The target is a pectinesterase inhibitor domain-containing protein from Actinidia.

Its sequence, which may be one domain of the protein: MTIRATSEHTKLAISMASKITTNSETASQLASIVGDCKDSYIDALDNLKEMMNALPSRDVGIMNSMLSAAIMDFSDCDDEFSGLNSPLLEFDAKLTKMTSNGLALIKLWSFIVVEVHIGC

The starting nanobody, numbered sequentially along the chain: QVQLVESGGGLVQAEGSLRLSCLVSGDTSDAVALGWYRQAPGKQREFVARIDDFDGTKYADSVRGRFTISKDNSKKTLYLQMGSLQPEDTAVYYCRLLGIGDYWGQGTQVTVSS

Predicted complex (target, then binder):
Amino acid sequence: MTIRATSEHTKLAISMASKITTNSETASQLASIVGDCKDSYIDALDNLKEMMNALPSRDVGIMNSMLSAAIMDFSDCDDEFSGLNSPLLEFDAKLTKMTSNGLALIKLWSFIVVEVHIGC
Amino acid sequence: QVQLVESGGGLVQAEGSLRLSCLVSGDTSDAVALGWYRQAPGKQREFVARIDDFDGTKYADSVRGRFTISKDNSKKTLYLQMGSLQPEDTAVYYCRLLGIGDYWGQGTQVTVSS
Repeated sequence: MTIRATSEHTKLAISMASKITTNSETASQLASIVGDCKDSYIDALDNLKEMMNALPSRDVGIMNSMLSAAIMDFSDCDDEFSGLNSPLLEFDAKLTKMTSNGLALIKLWSFIVVEVHIGC
Repeated sequence: QVQLVESGGGLVQAEGSLRLSCLVSGDTSDAVALGWYRQAPGKQREFVARIDDFDGTKYADSVRGRFTISKDNSKKTLYLQMGSLQPEDTAVYYCRLLGIGDYWGQGTQVTVSS
């Protein structure tokens, strides 16, 4: 559920980025940076999809890697705005938080499974 | 609980070099990446460089080719080697751990005189 919600919010961020880049009043530097953010969001959406594809087999290694990559994709967007005001700041903050919550749950679940197997 | 402590800042002349260190203590098993950011007086904090667990690196355009990020996992230390320093590199430099938690150091001042 949380990862599906993260994917839907990523699609909203992509839509907002598209609106900014196609607005004729957007400065060319801002449009270029927002375009790079859009590419990062598309990559994050692919990473979230791969994470969800790993759920049936419970491949926690792939799930951790894909969520970590998505966190870096959202951070990449913020970092492109270094020294500038980002119109996507609230999207990036929320997406990063949702993704890190997902990563924490996967790591906690993996720890519980390992402890039960070893400690029993 | 993660603590980040920067060191190595100081006064240096333009075209000079400086190496910053960030000692990372506590449980870092949830880290995704380590990075450097900087903030000049009256400006917003900006990205400088990042390194991930697979040694993938990213740099801001303003520092690419002049700065090098690295880490030493055995010493739990992140480094920033800064070369060809210019007055516009003057800032407080912050270490960041990005992961499940988001942790920042308190910063080290770098001043580049002309």

All the structures and binding outcomes here are computational predictions, and none has been measured.

Our first trial is R50->E, in the nanobody's CDR2, where the arginine forms salt bridges with the target's D76 and D79. Predicted affinity decreases sharply. The variant cannot be placed reliably on the target, probably because a negative charge now faces the acidic residues that a positive one complemented. The starting design remains the parent sequence, the best so far and the basis for the next swap.

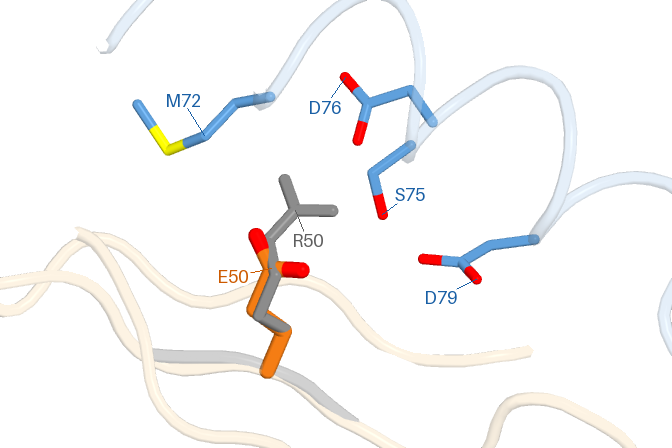
R50->E is overlaid on the parent's pose near target M72, S75, D76 and D79, with the old side chain gray, the new one orange and target residues blue. These views use one predicted model apiece and draw its polar contacts as dashes; the text counts only contacts that most of the models share.

Next comes K58->Q, also in CDR2. This lysine pairs with the target's D76 and E80. The modelled interaction gets much weaker, and no convincing complex emerges. Glutamine can donate hydrogen bonds but has no charge, which suggests that the charge is what matters here. We keep the lysine.

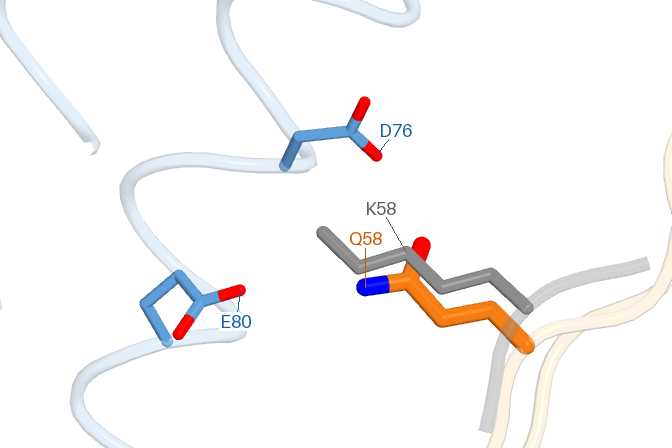
K58->Q is shown with target D76 and E80.

F54->A trims a CDR2 phenylalanine that makes no consistent contact with the target. Predicted affinity increases. The alanine makes none either, so the contacts do not explain the gain. This variant becomes the parent sequence.

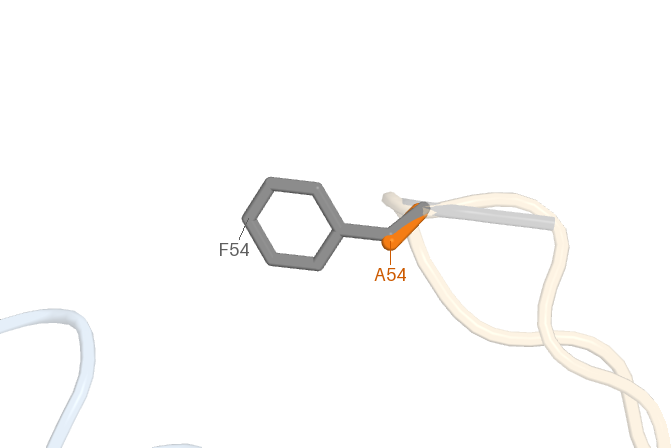
F54->A is shown with no target residue close enough to draw.

Now we move to CDR3 for G99->P, at a glycine that just grazes the target's I71 and S100. The swap is computed to be strongly unfavorable, and the binding mode becomes uncertain. Proline adds bulk and restricts the backbone, so the loop may no longer fit against the target. Glycine stays.

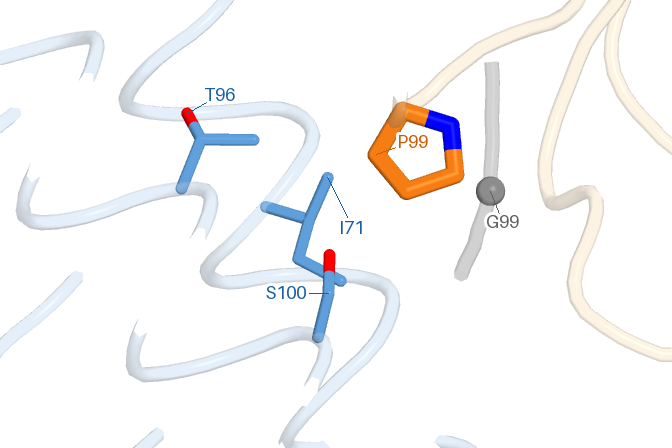
G99->P is shown with target I71, T96 and S100.

With R50->T we return to the arginine that bridges the target's D76 and D79. Predicted affinity is far lower, with no dependable placement of the nanobody, and the swap is dropped. Threonine is neutral, so charge repulsion cannot be the whole story at this position. Losing the long, positive side chain appears to be enough.

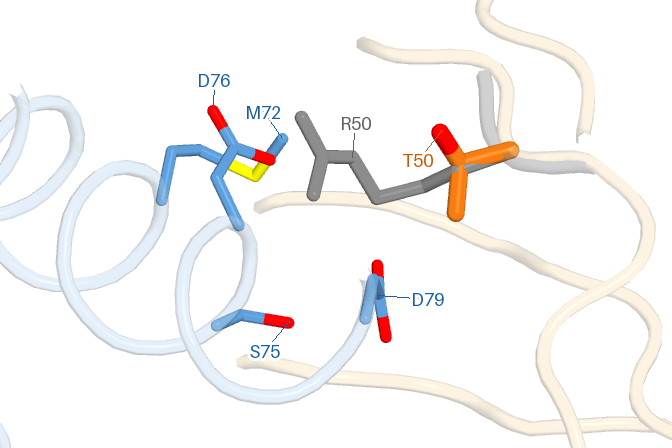
R50->T is shown with target M72, S75, D76 and D79.

K58->R exchanges one basic residue for another opposite the lysine's partners, target D76 and E80. The modelled interaction gets weaker. Arginine preserves the salt bridges and also rests against D76, so the contacts offer no clear reason for the decline. The parent sequence is unchanged.

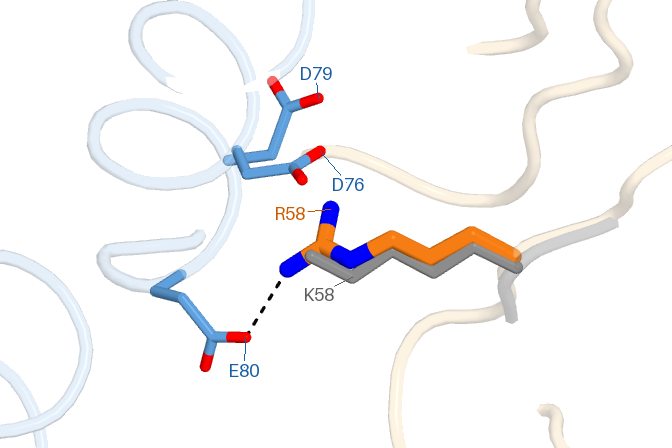
K58->R is shown with target D76, D79 and E80.

Over in CDR1, D30->S replaces an aspartate that forms a salt bridge with the target's K107. This is predicted to be helpful, although the serine only brushes K107. The contacts do not account for that, but an exposed salt bridge can be worth little, since both charges must give up some water to form it. We carry the swap forward, so the parent sequence now has D30->S + F54->A.

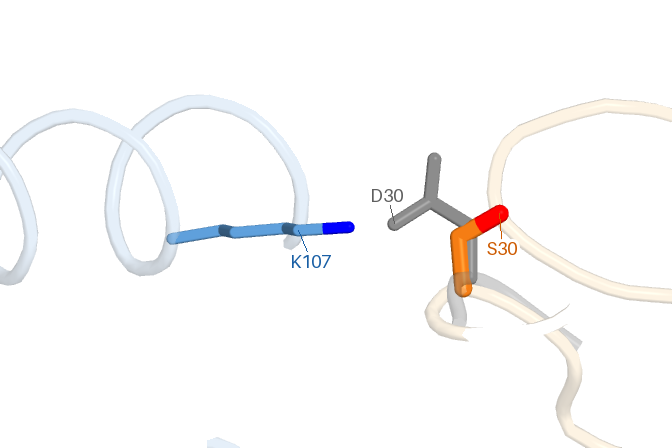
D30->S is shown with target K107.

G99->Y puts an aromatic ring on the CDR3 glycine lying lightly against the target's I71 and S100. Predicted affinity decreases steeply, and the complex has no well-defined arrangement. Taken with the proline, this suggests that the position has little room for a side chain, or needs a backbone shape that glycine adopts easily. We discard it.

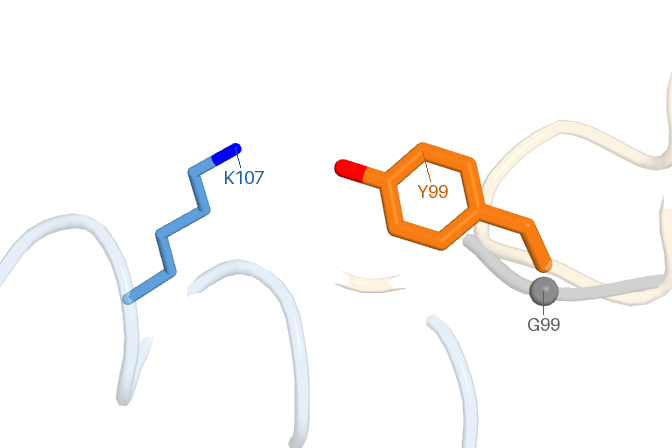
G99->Y is shown with target K107.

Next door is I100->F. The nanobody's isoleucine nestles against the target's L103, A104 and K107. The swap is predicted to be very harmful. Phenylalanine touches target S100 and A104 but loses L103 and K107. Elsewhere, the nanobody's A33 meets target M72, and its G99 backbone hydrogen-bonds to target S100. Those additions do not compensate, perhaps because a flat ring fits this helical surface less well than a branched aliphatic chain. Isoleucine is retained.

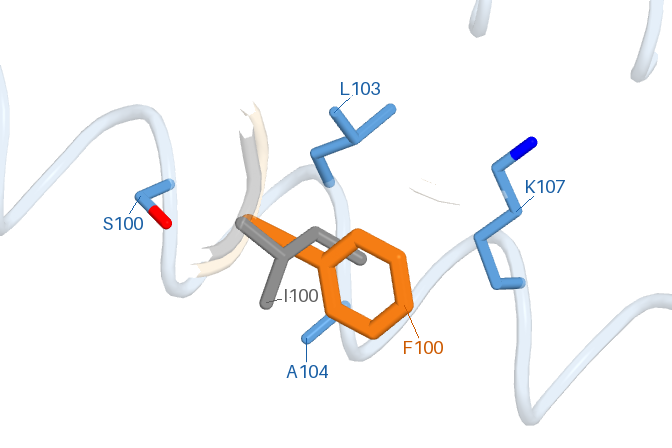
I100->F is shown with target S100, L103, A104 and K107.

D52->T changes a CDR2 aspartate that leans on the target's M72. Predicted affinity is about the same. Threonine still touches M72, while other contacts shuffle. The nanobody's D27 pairs with target K107, and its V32 and A33 gain target I71 and M72, respectively. Meanwhile its Q44 loses target G83, R50 its bridge to D79, and K58 its bridge to D76. The gains and losses may simply cancel, and the parent sequence stands.

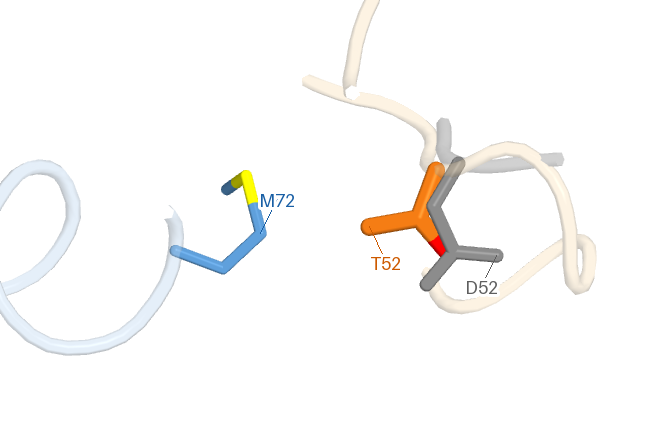
D52->T is shown with target M72.

Back in CDR1, we try S29->L, where the serine makes only glancing contact with the target's K107. The swap is predicted to be harmless, but brings no gain. Leucine also just skims K107, so its extra hydrophobic surface probably finds little to cover. We stay with serine.

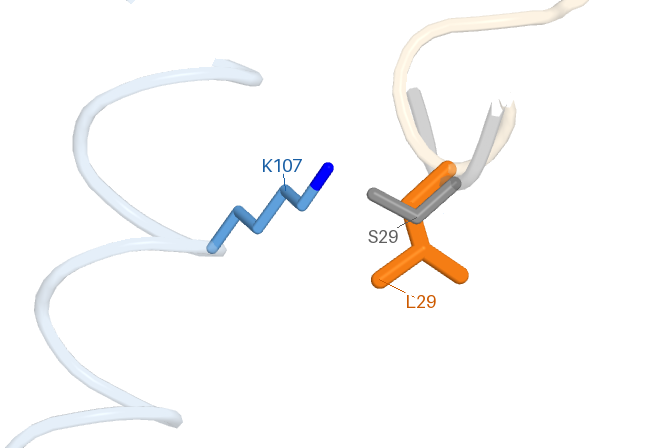
S29->L is shown with target K107.

K58->R now comes up again, in a parent sequence that includes D30->S, with the lysine still paired to target D76 and E80. This time the modelled interaction is essentially unchanged. Arginine keeps the salt bridges and lies against D76, as before. Across both trials it fares better than neutral glutamine but never beats lysine, which we keep.

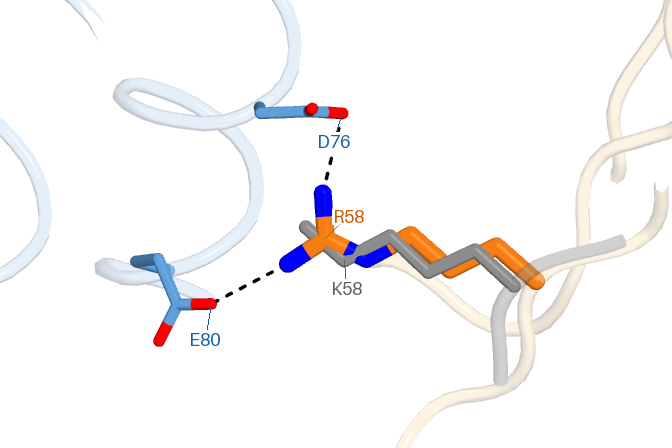
K58->R is shown with target D76 and E80.

R50->T is also repeated in this background, where the arginine still engages target D76 and D79. Once more it is computed to be highly unfavorable, and no trustworthy pose is found. The apparent need for a positive charge here persists after the change in CDR1, and arginine remains.

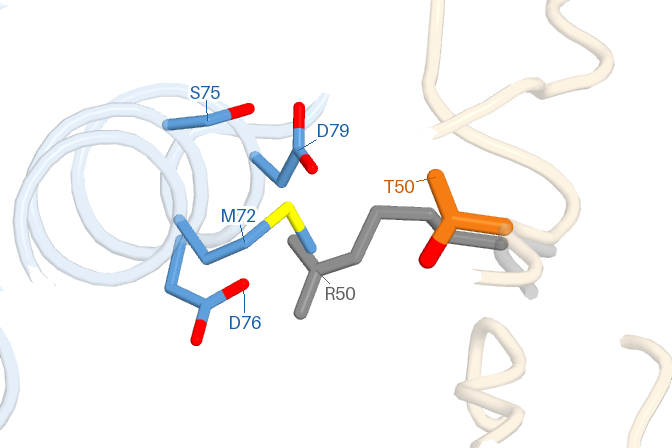
R50->T is shown with target M72, S75, D76 and D79.

A33->F enlarges a CDR1 alanine that hardly reaches the target's M72. Predicted affinity is higher. The ring settles against target S75, and the nanobody's D27, V32 and L98 gain contacts with target K107, I71 and T96, respectively. Its R50 gives up the bridge to target D79. The ring plausibly fills space that alanine left empty and helps seat the neighboring loops. This swap joins the parent sequence.

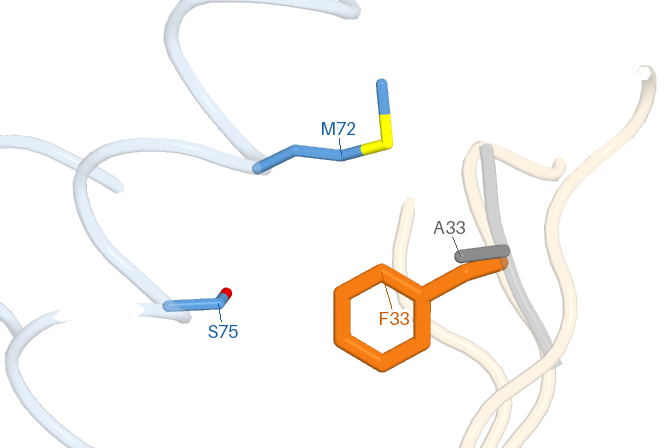
A33->F is shown with target M72 and S75.

In that parent we try R50->D, where the arginine's salt bridge is now with target D76 alone. The modelled interaction gets far weaker, and the nanobody has no clear docking position. Like glutamate and threonine, aspartate removes the positive charge that this acidic patch seems to require. The swap is rejected.

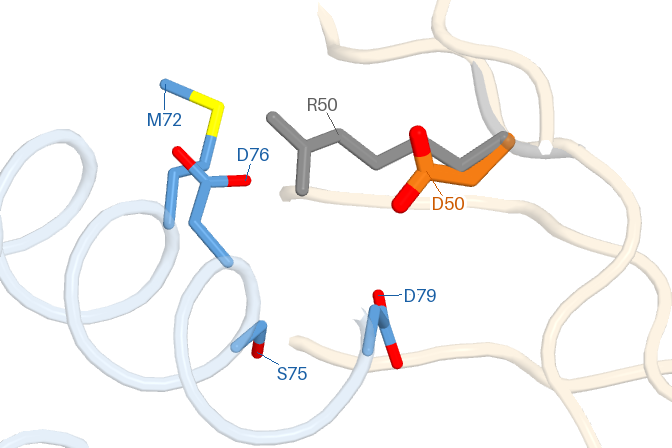
R50->D is overlaid on the parent's pose near target M72, S75, D76 and D79.

L98->F alters a CDR3 leucine that sits against the target's I71 and T96. Predicted affinity decreases greatly, leaving no credible model of the complex. A likely explanation is that the larger, rigid ring cannot fit where leucine does. We hold on to the leucine.

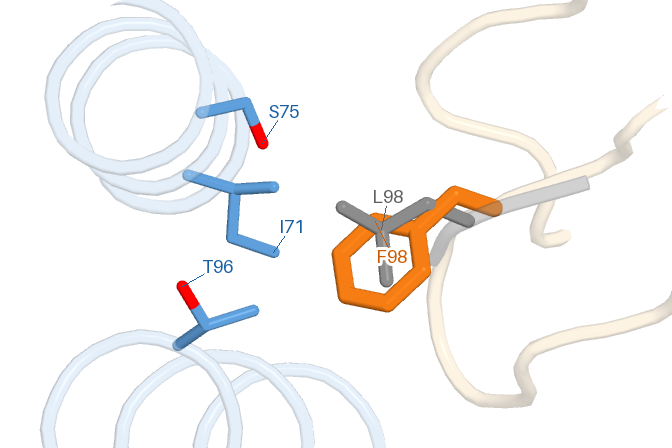
L98->F is shown with target I71, S75 and T96.

V32->I adds a methylene to a CDR1 valine in contact with the target's S68, I71 and M72. Predicted affinity is lower. Isoleucine keeps those partners, but the nanobody's L98 loses target T96, and its G99 backbone loses a hydrogen bond to target S100. The added bulk may nudge CDR3 out of place, and valine stays.

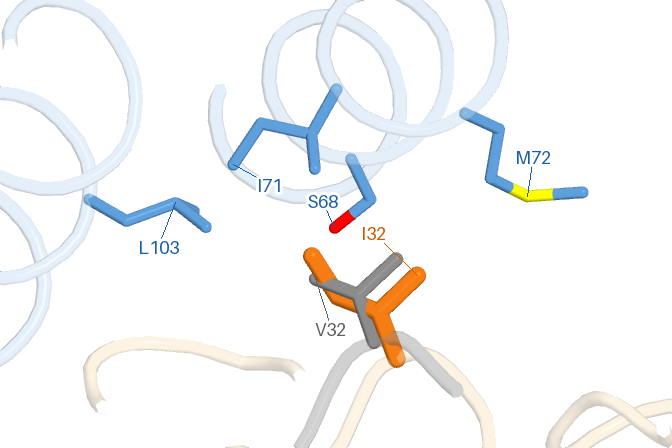
V32->I is shown with target S68, I71, M72 and L103.

F33->R replaces the CDR1 ring resting on the target's S75 with a positive side chain. The swap is computed to be unfavorable. Arginine touches target M72, hydrogen-bonds to S75 and forms a salt bridge with D76, while the nanobody's K58 loses its own bridge to D76. The new charge may merely compete for an aspartate that already has partners, at the cost of the ring's packing. Phenylalanine is kept.

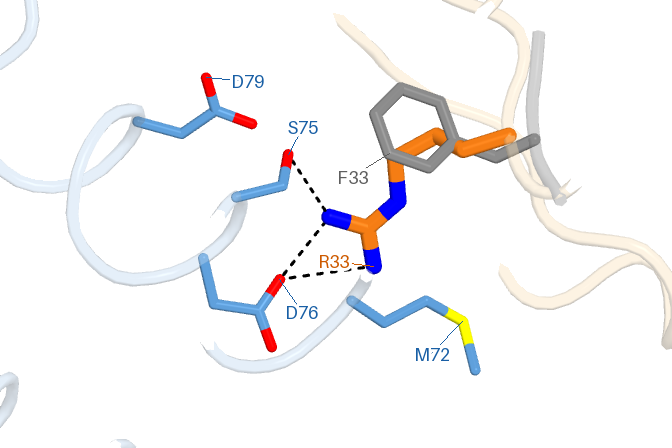
F33->R is shown with target M72, S75, D76 and D79.

The best design overall therefore carries D30->S + A33->F + F54->A. Its predicted affinity is far higher than that of the starting nanobody, and its modelled interface is moderately confident.

Its sequence is: QVQLVESGGGLVQAEGSLRLSCLVSGDTSSAVFLGWYRQAPGKQREFVARIDDADGTKYADSVRGRFTISKDNSKKTLYLQMGSLQPEDTAVYYCRLLGIGDYWGQGTQVTVSS

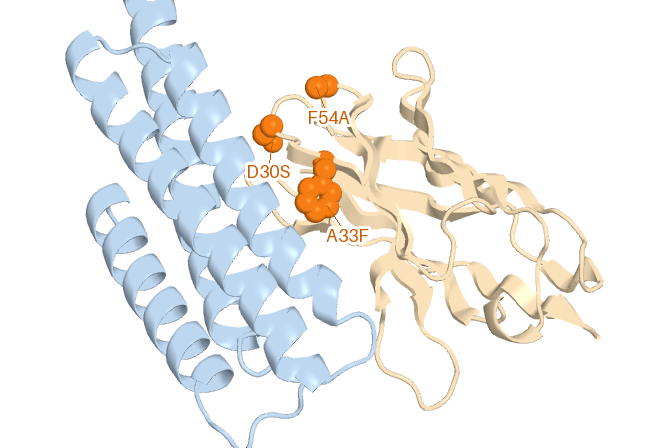
The whole final complex is shown with the target pale blue, the nanobody pale orange and the side chains that differ from the start as orange spheres.

So what does this target want from a binder? The predictions favor positive charge facing its acidic D76, D79 and E80, supplied by arginine at nanobody position 50 and lysine at 58. They also favor closely fitted hydrophobic side chains along its helices: the nanobody's V32 against target S68, I71 and M72, F33 against S75, L98 against I71 and T96, and I100 against L103 and A104. Glycine is preferred at nanobody position 99, where the backbone bonds to target S100.

Around the edges, the small S30 and A54 are favored in the nanobody, while positions 29 and 52 tolerate the swaps tried. Its framework residues Y37, Q44, E46 and F47 meet target D79 and the loop from S82 to N85, though no trial tests their importance.

The predictions argue against neutral or acidic replacements at nanobody position 50, losing the charge at 58, adding one at 33, and enlarging 32, 98, 99 or 100. An extra salt bridge is no guarantee of higher predicted affinity, and added bulk is favored only at position 33, where there seems to be room for it.